Student: The surface this nanobody covers takes in the end of a helix, several strands and nearby loops of a DUF4258 domain-containing protein from Actinomycetota.

The target sequence is: MSTGPVIADSARRHAIDDRDIIHAFNHPMWFEELGDGLVMIIGPSRSAQMVEVGVVDSEAGPVIVHAMPARRKFLR

The starting nanobody is: EVQLVESGGGVVQPGRSLRLSCAASGFPFYDYLDHWVRQAPGKGLEWIGNIDKDGDITYNPSLKSLVTISRDDSTNTLYLQMNSLRAEDTAIYYCARGELSKVGGVSNGLSPYWGKGTLVTVSS

How should I read the comparisons?

Tutor: The structures and binding effects are all model predictions, not experimental findings. Each variant is compared with the parent sequence, meaning the best design so far. Changes are always in the binder, and numbering is sequential along each chain, with no antibody scheme.

Student: True or false: H35L+P112W changes binding very little.

Tutor: False; predicted binding deteriorates sharply. In the parent sequence, H35 in CDR1 hydrogen-bonds to the backbone of target P28 and touches target M29, while P112 in CDR3 rests on target W30. The variant cannot be placed reliably, and neither change can be blamed alone.

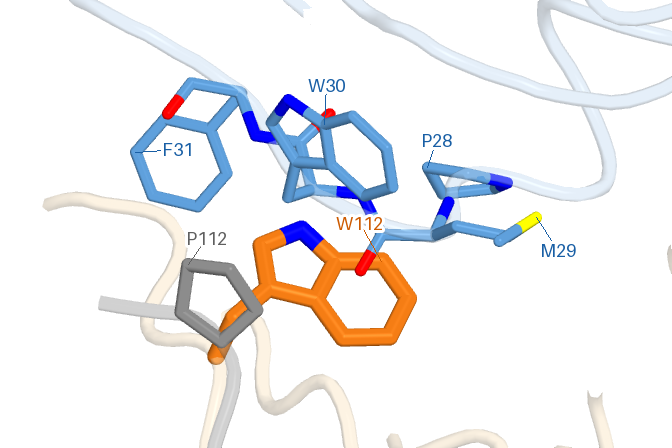
P112W is overlaid on the earlier pose near target P28, M29, W30 and F31, with the old side chain gray, the new one orange and target residues blue. The close-ups each come from a single predicted structure, whose polar contacts are dashed; the description keeps to bonds found in a majority of the models.

Student: How does N108P affect the thermodynamic favourability of binding?

Tutor: It is predicted to be unaffected. This CDR3 asparagine has no consistent partner, and although proline reaches target E33, that contact brings no evident benefit.

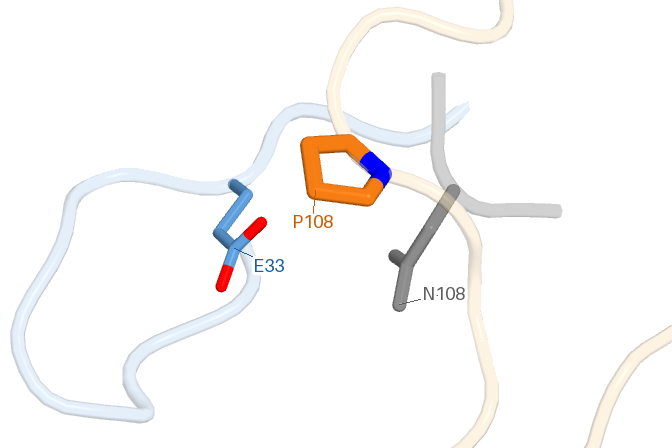
N108P is shown near target E33, with the old binder laid onto the new pose.

Student: Would N50Y bind better or worse than the parent sequence?

Tutor: Worse, by prediction. N50 in CDR2 hydrogen-bonds to target H27. The much larger tyrosine may not preserve that bond, though the variant has no dependable pose to show this.

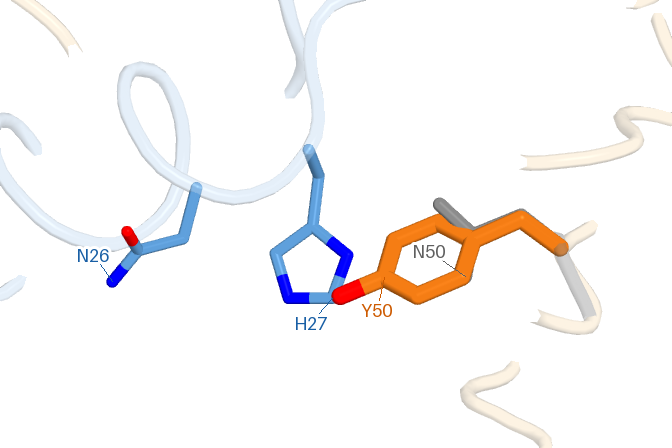
N50Y is overlaid on the earlier pose beside target N26 and H27.

Student: Should I prioritize V106L when choosing which binders to make?

Tutor: There is no particular reason to; modelled binding is unchanged. V106 in CDR3 only grazes target I41, and the longer leucine finds no lasting contact.

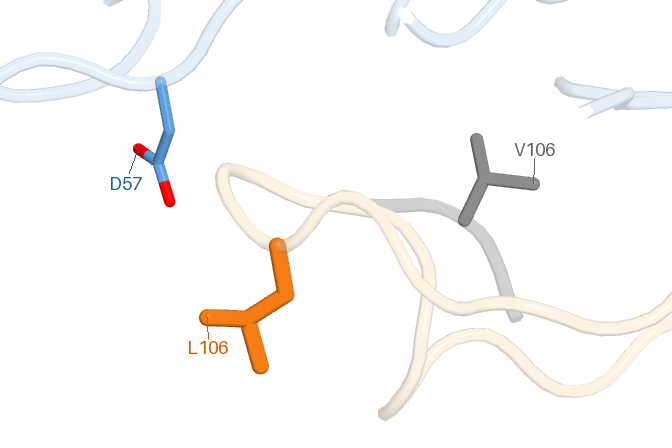
V106L is shown near target D57, with the old binder laid onto the new pose.

Student: Would N50Q make the binder better?

Tutor: Probably not; it looks far worse in the predictions, with no trustworthy pose. Glutamine keeps the amide but adds a methylene, which suggests that the hydrogen bond to target H27 depends on reach as well as chemistry.

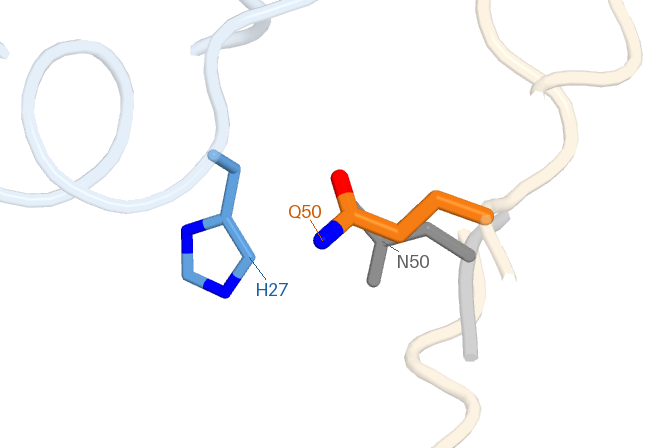
N50Q is shown beside target H27.

Student: Which better describes P112H: a stronger binder than the parent sequence, or a weaker one?

Tutor: A stronger predicted binder, so P112H is carried forward. Proline touches only target W30, whereas histidine lies against both W30 and F31, plausibly because its flat ring suits these aromatic neighbours. Elsewhere, binder V106 gains contact with target V39 and a backbone hydrogen bond to target D57, while binder P61 loses target R46.

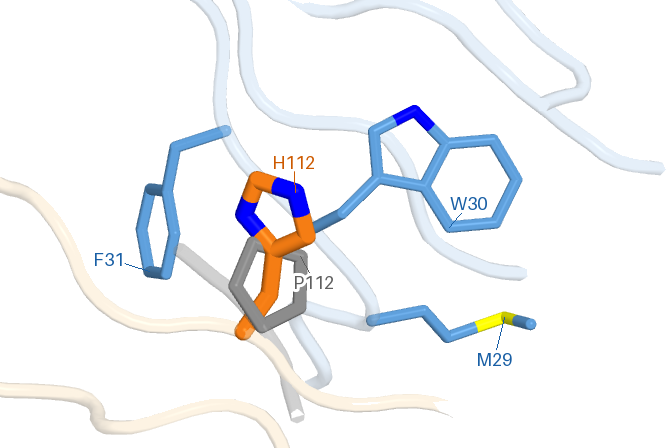
P112H is shown with target M29, W30 and F31.

Student: True or false: G98V makes very little difference to binding.

Tutor: False; computed binding improves greatly, and G98V joins the parent sequence. Glycine at this CDR3 position hardly reaches target P28, but valine sits against both P28 and M29. It probably fills a gap beside these nonpolar residues, and may also stiffen the loop.

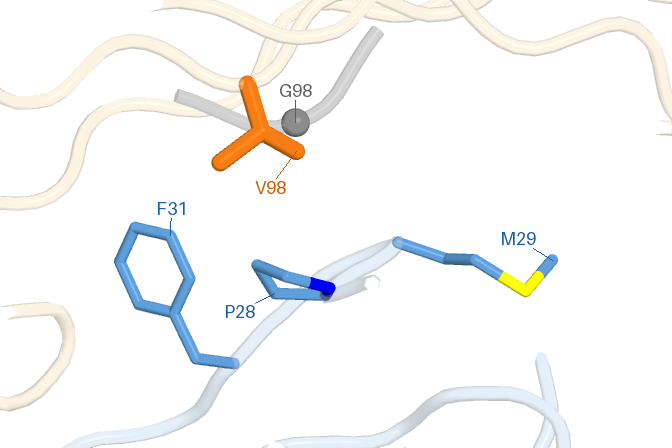
G98V is shown with target P28, M29 and F31.

Student: What does V103R do to the favourability of binding?

Tutor: It stays about level in the model. Neither valine nor arginine at this CDR3 position keeps in touch with the target, so the added charge has no evident partner.

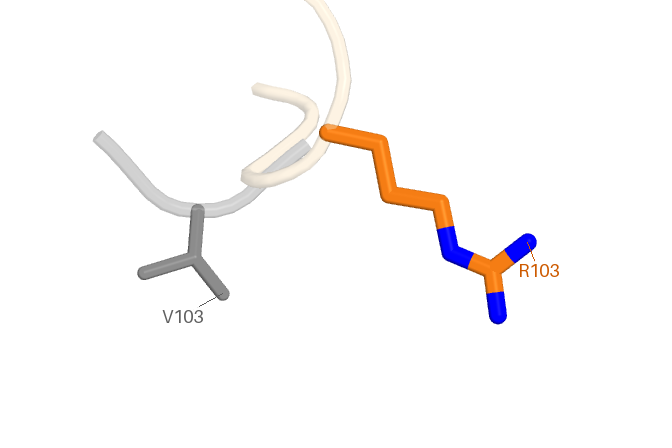
V103R is shown with the old binder laid onto the new pose and no target residue close enough to draw.

Student: Would D56S bind better or worse than the parent sequence?

Tutor: Neither; it is expected to bind about the same. This CDR2 position makes no regular target contact with either side chain, which may be why its charge is dispensable.

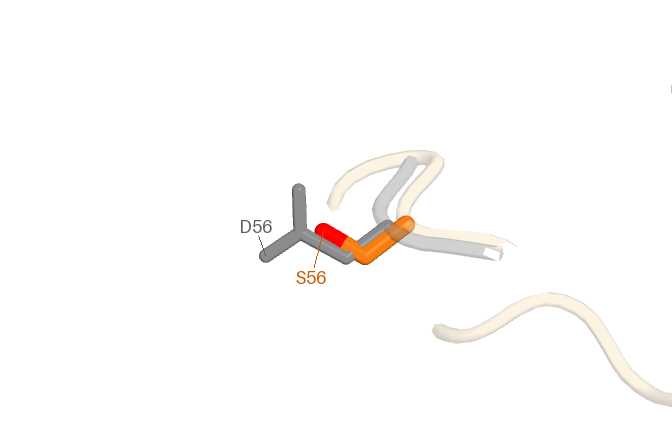
D56S is shown with no target residue near enough to draw.

Student: Should I prioritize T58D+L110S?

Tutor: No, deprioritize it; predicted binding falls. T58 in CDR2 rests against target H27, and aspartate instead hydrogen-bonds to target H23 and H27. L110 in CDR3 touches target F31 and I41, while serine keeps only F31. Binder N50 and S107 also lose their hydrogen bonds to target H27 and D57, respectively, and binder V106 leaves target F25. The new bonds apparently do not repay these losses, though each change's share is unknown.

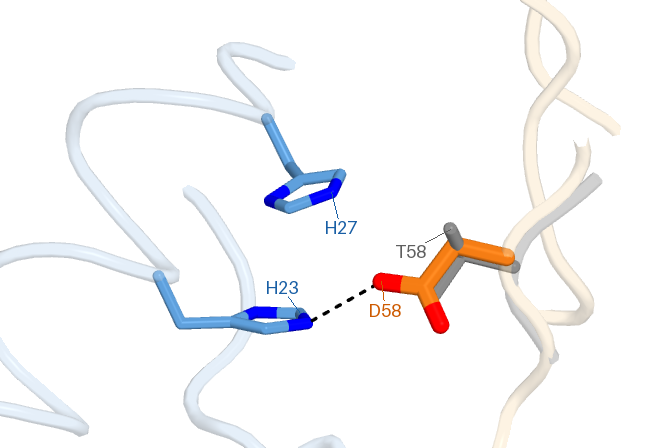
T58D is shown with target H23 and H27.

Student: Would V106I improve the binder?

Tutor: Probably not; predicted binding looks unchanged. Valine already meets target F25 and I41. Isoleucine keeps both and adds target V55 and a backbone hydrogen bond to target D57, so the contacts alone do not explain the flat result.

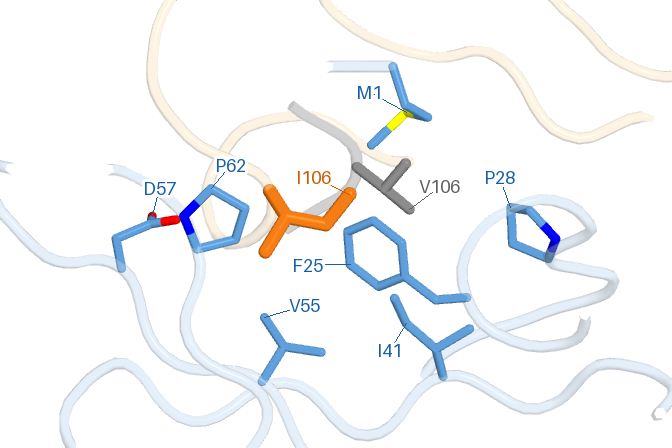
V106I is shown among target residues including F25, I41, V55 and D57.

Student: Is N108L+G109P a stronger binder than the parent sequence, or a weaker one?

Tutor: A stronger one in the model, and both changes are kept. In CDR3, N108 only brushes target D57, and G109 has no settled contact. Leucine now lies against target F25 and P62, and proline against target P28, F31 and I41. Binder V103 and V106 also gain target P62, and V106 reaches target P5, although binder S107 loses its bond to target D57 and binder L110 leaves target F31. The pair probably helps the loop cover this hydrophobic patch, but neither change can be credited alone.

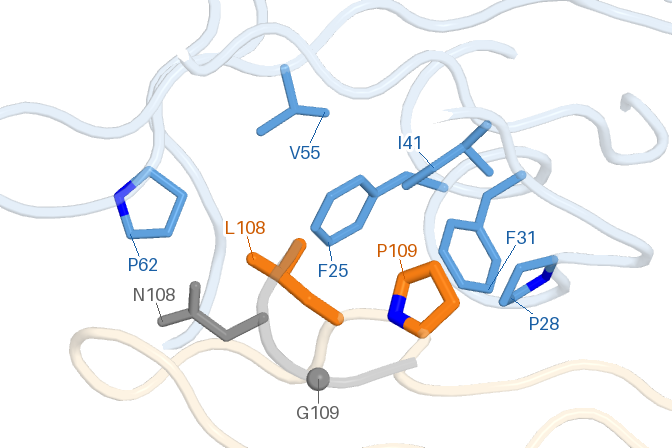
N108L+G109P is shown near target F25, P28, F31, I41 and P62, with the old binder laid onto the new pose.

Student: True or false: N50F leaves binding much as it is.

Tutor: False; modelled binding deteriorates. Phenylalanine touches target H27 but cannot supply asparagine's hydrogen bond. Binder W47 loses target H23 and binder T58 loses target H27, though binder L100 gains target P28. Together with tyrosine and glutamine, this points to a site suited to a short polar side chain.

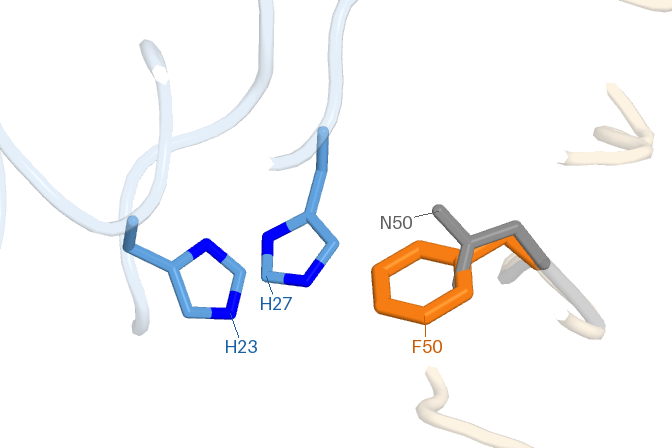
N50F is shown with target H23 and H27.

Student: How is the favourability of binding affected by S107M?

Tutor: It is essentially unaffected, by prediction. Serine and methionine alike only skim target F25, so the longer, nonpolar side chain seems to find little extra surface.

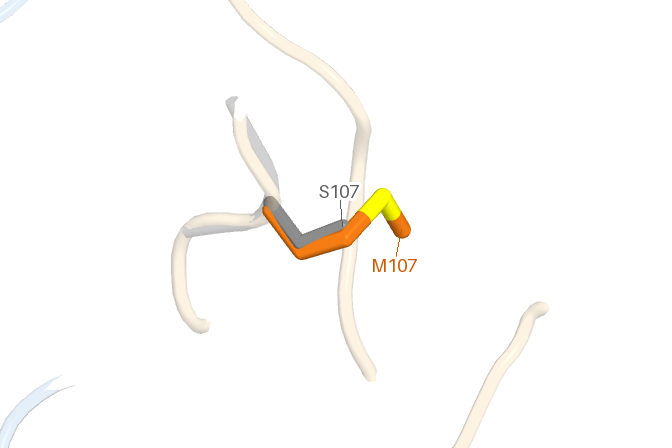
S107M is shown with no target residue close enough to draw.

Student: Would V103Y+S107T bind better or worse than the parent sequence?

Tutor: Neither; the prediction is about the same. Binder V103 touches target P62, whereas tyrosine leans on target D57 and hydrogen-bonds to it. Threonine, like serine, scarcely meets target F25, and binder L108 loses target P62. The gains and losses may cancel.

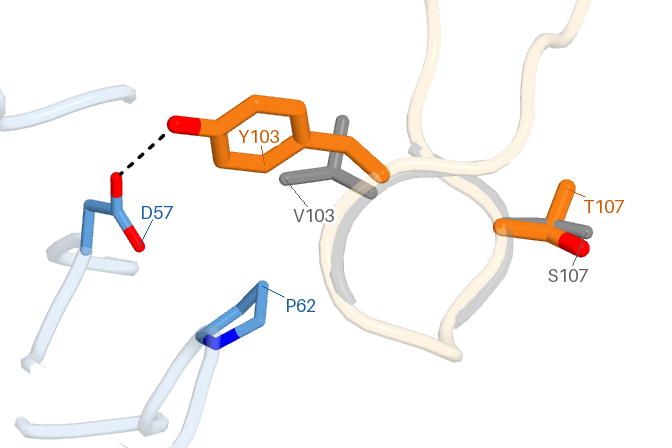
V103Y+S107T is shown with target D57 and P62.

Student: Does H35V deserve priority?

Tutor: No, deprioritize it; computed binding falls. Binder H35 sits against target H27 and M29 and hydrogen-bonds to the backbone of target P28. Valine cannot make that bond and only grazes P28 and M29, so it seems to lack both polarity and reach. Binder P109 also loses target P28, although binder N50 gains packing against target H27.

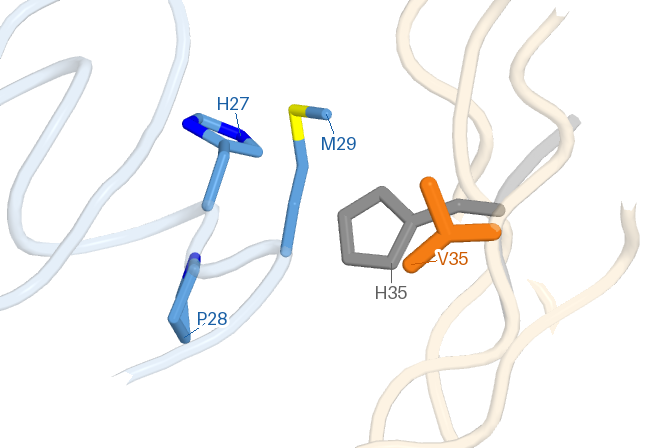
H35V is shown with target H27, P28 and M29.

Student: Would L108M make the binder better?

Tutor: Probably not; it looks unchanged in the model. Methionine keeps leucine's contacts with target F25 and P62 and extends to target V39, I41 and V55. Perhaps the cost of ordering a more flexible side chain offsets the wider coverage.

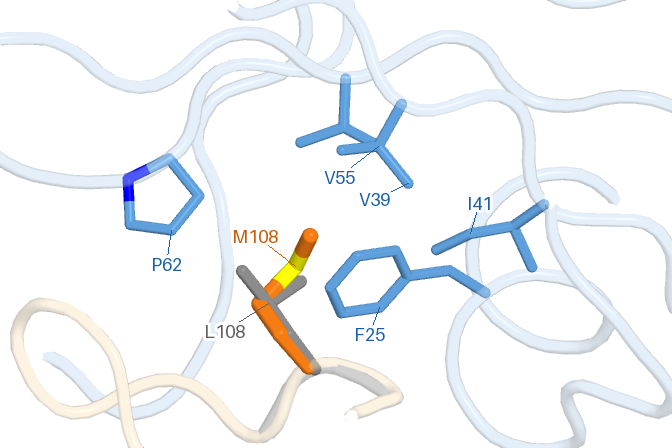
L108M is shown with target F25, V39, I41, V55 and P62.

Student: Which better describes L33Y+V98L: stronger or weaker than the parent sequence?

Tutor: Weaker, by prediction. L33 in CDR1 touches target H27 and P28; tyrosine keeps P28 but trades H27 for target N26, hydrogen-bonding to its backbone. Leucine at binder position 98 adds target W30 to valine's contacts with P28 and M29. Meanwhile, binder V103 loses target P62, and binder V106 loses target P5 and F25. Extra bulk may displace CDR3, but either change could be responsible.

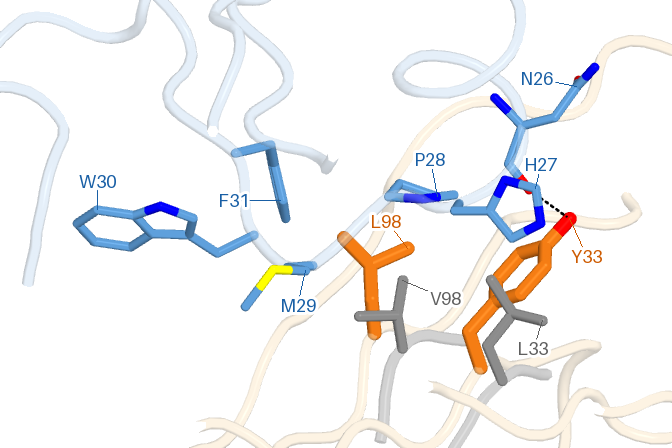
L33Y+V98L is shown with target N26, H27, P28, M29, W30 and F31.

Student: True or false: H35M changes binding very little.

Tutor: False; predicted binding deteriorates. Methionine retains contact with target M29 but loses target H27 and the hydrogen bond to the backbone of target P28. As with valine, a nonpolar side chain appears unable to replace histidine's combination of packing and hydrogen bonding.

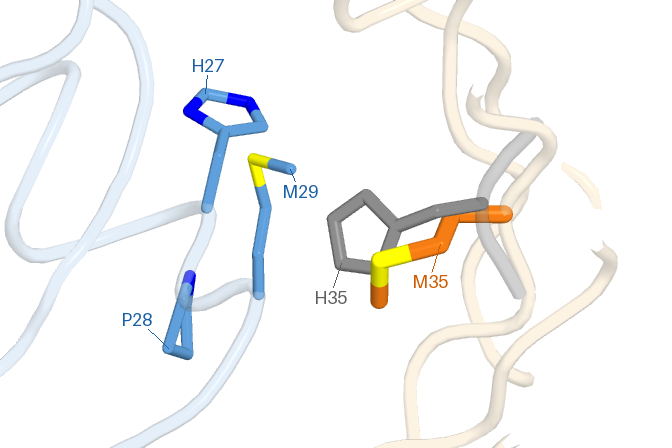
H35M is shown with target H27, P28 and M29.

Student: Which design comes out best overall?

Tutor: The one carrying G98V+N108L+G109P+P112H, all in CDR3. It is predicted to bind far better than the start, and its interface is modelled with confidence.

Its sequence is: EVQLVESGGGVVQPGRSLRLSCAASGFPFYDYLDHWVRQAPGKGLEWIGNIDKDGDITYNPSLKSLVTISRDDSTNTLYLQMNSLRAEDTAIYYCARVELSKVGGVSLPLSHYWGKGTLVTVSS

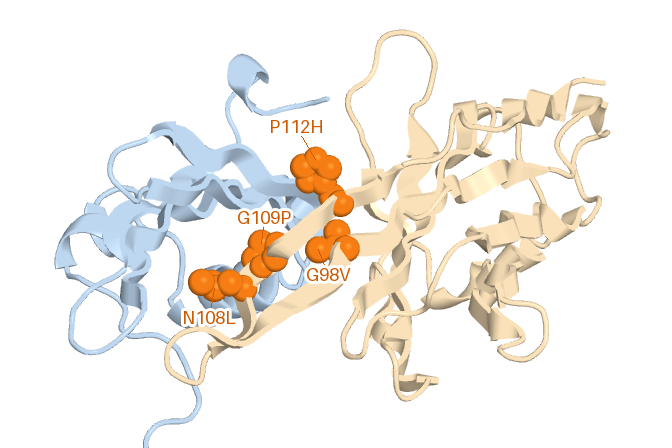
The whole final complex is shown with the target pale blue, the binder pale orange and the side chains that differ from the start as orange spheres.

Student: What does this target want from a binder?

Tutor: The predictions favor close coverage of the target's stretch from F25 to F31, with polar anchors amid hydrophobic packing. The anchors are binder H35, bonded to the backbone of target P28, and binder N50, bonded to target H27.

In CDR3, they favor a compact nonpolar valine at 98 against target P28 and M29, and histidine at 112 against target W30 and F31, where it also bonds to F31's backbone in the best design. Leucine or methionine at binder position 108, paired with proline at 109, covers the patch around target F25, I41 and P62. The binder's framework adds V37, W47 and W114 around target M29, though no variant tests them.

The predictions argue against nonpolar replacements for binder H35, longer or aromatic ones for N50, and the pairs T58D+L110S and L33Y+V98L. They are indifferent to the changes tried at binder positions 56, 103, 106 and 107. Extra contacts alone do not ensure better predicted binding, especially when they cost a polar anchor or the packing of CDR3.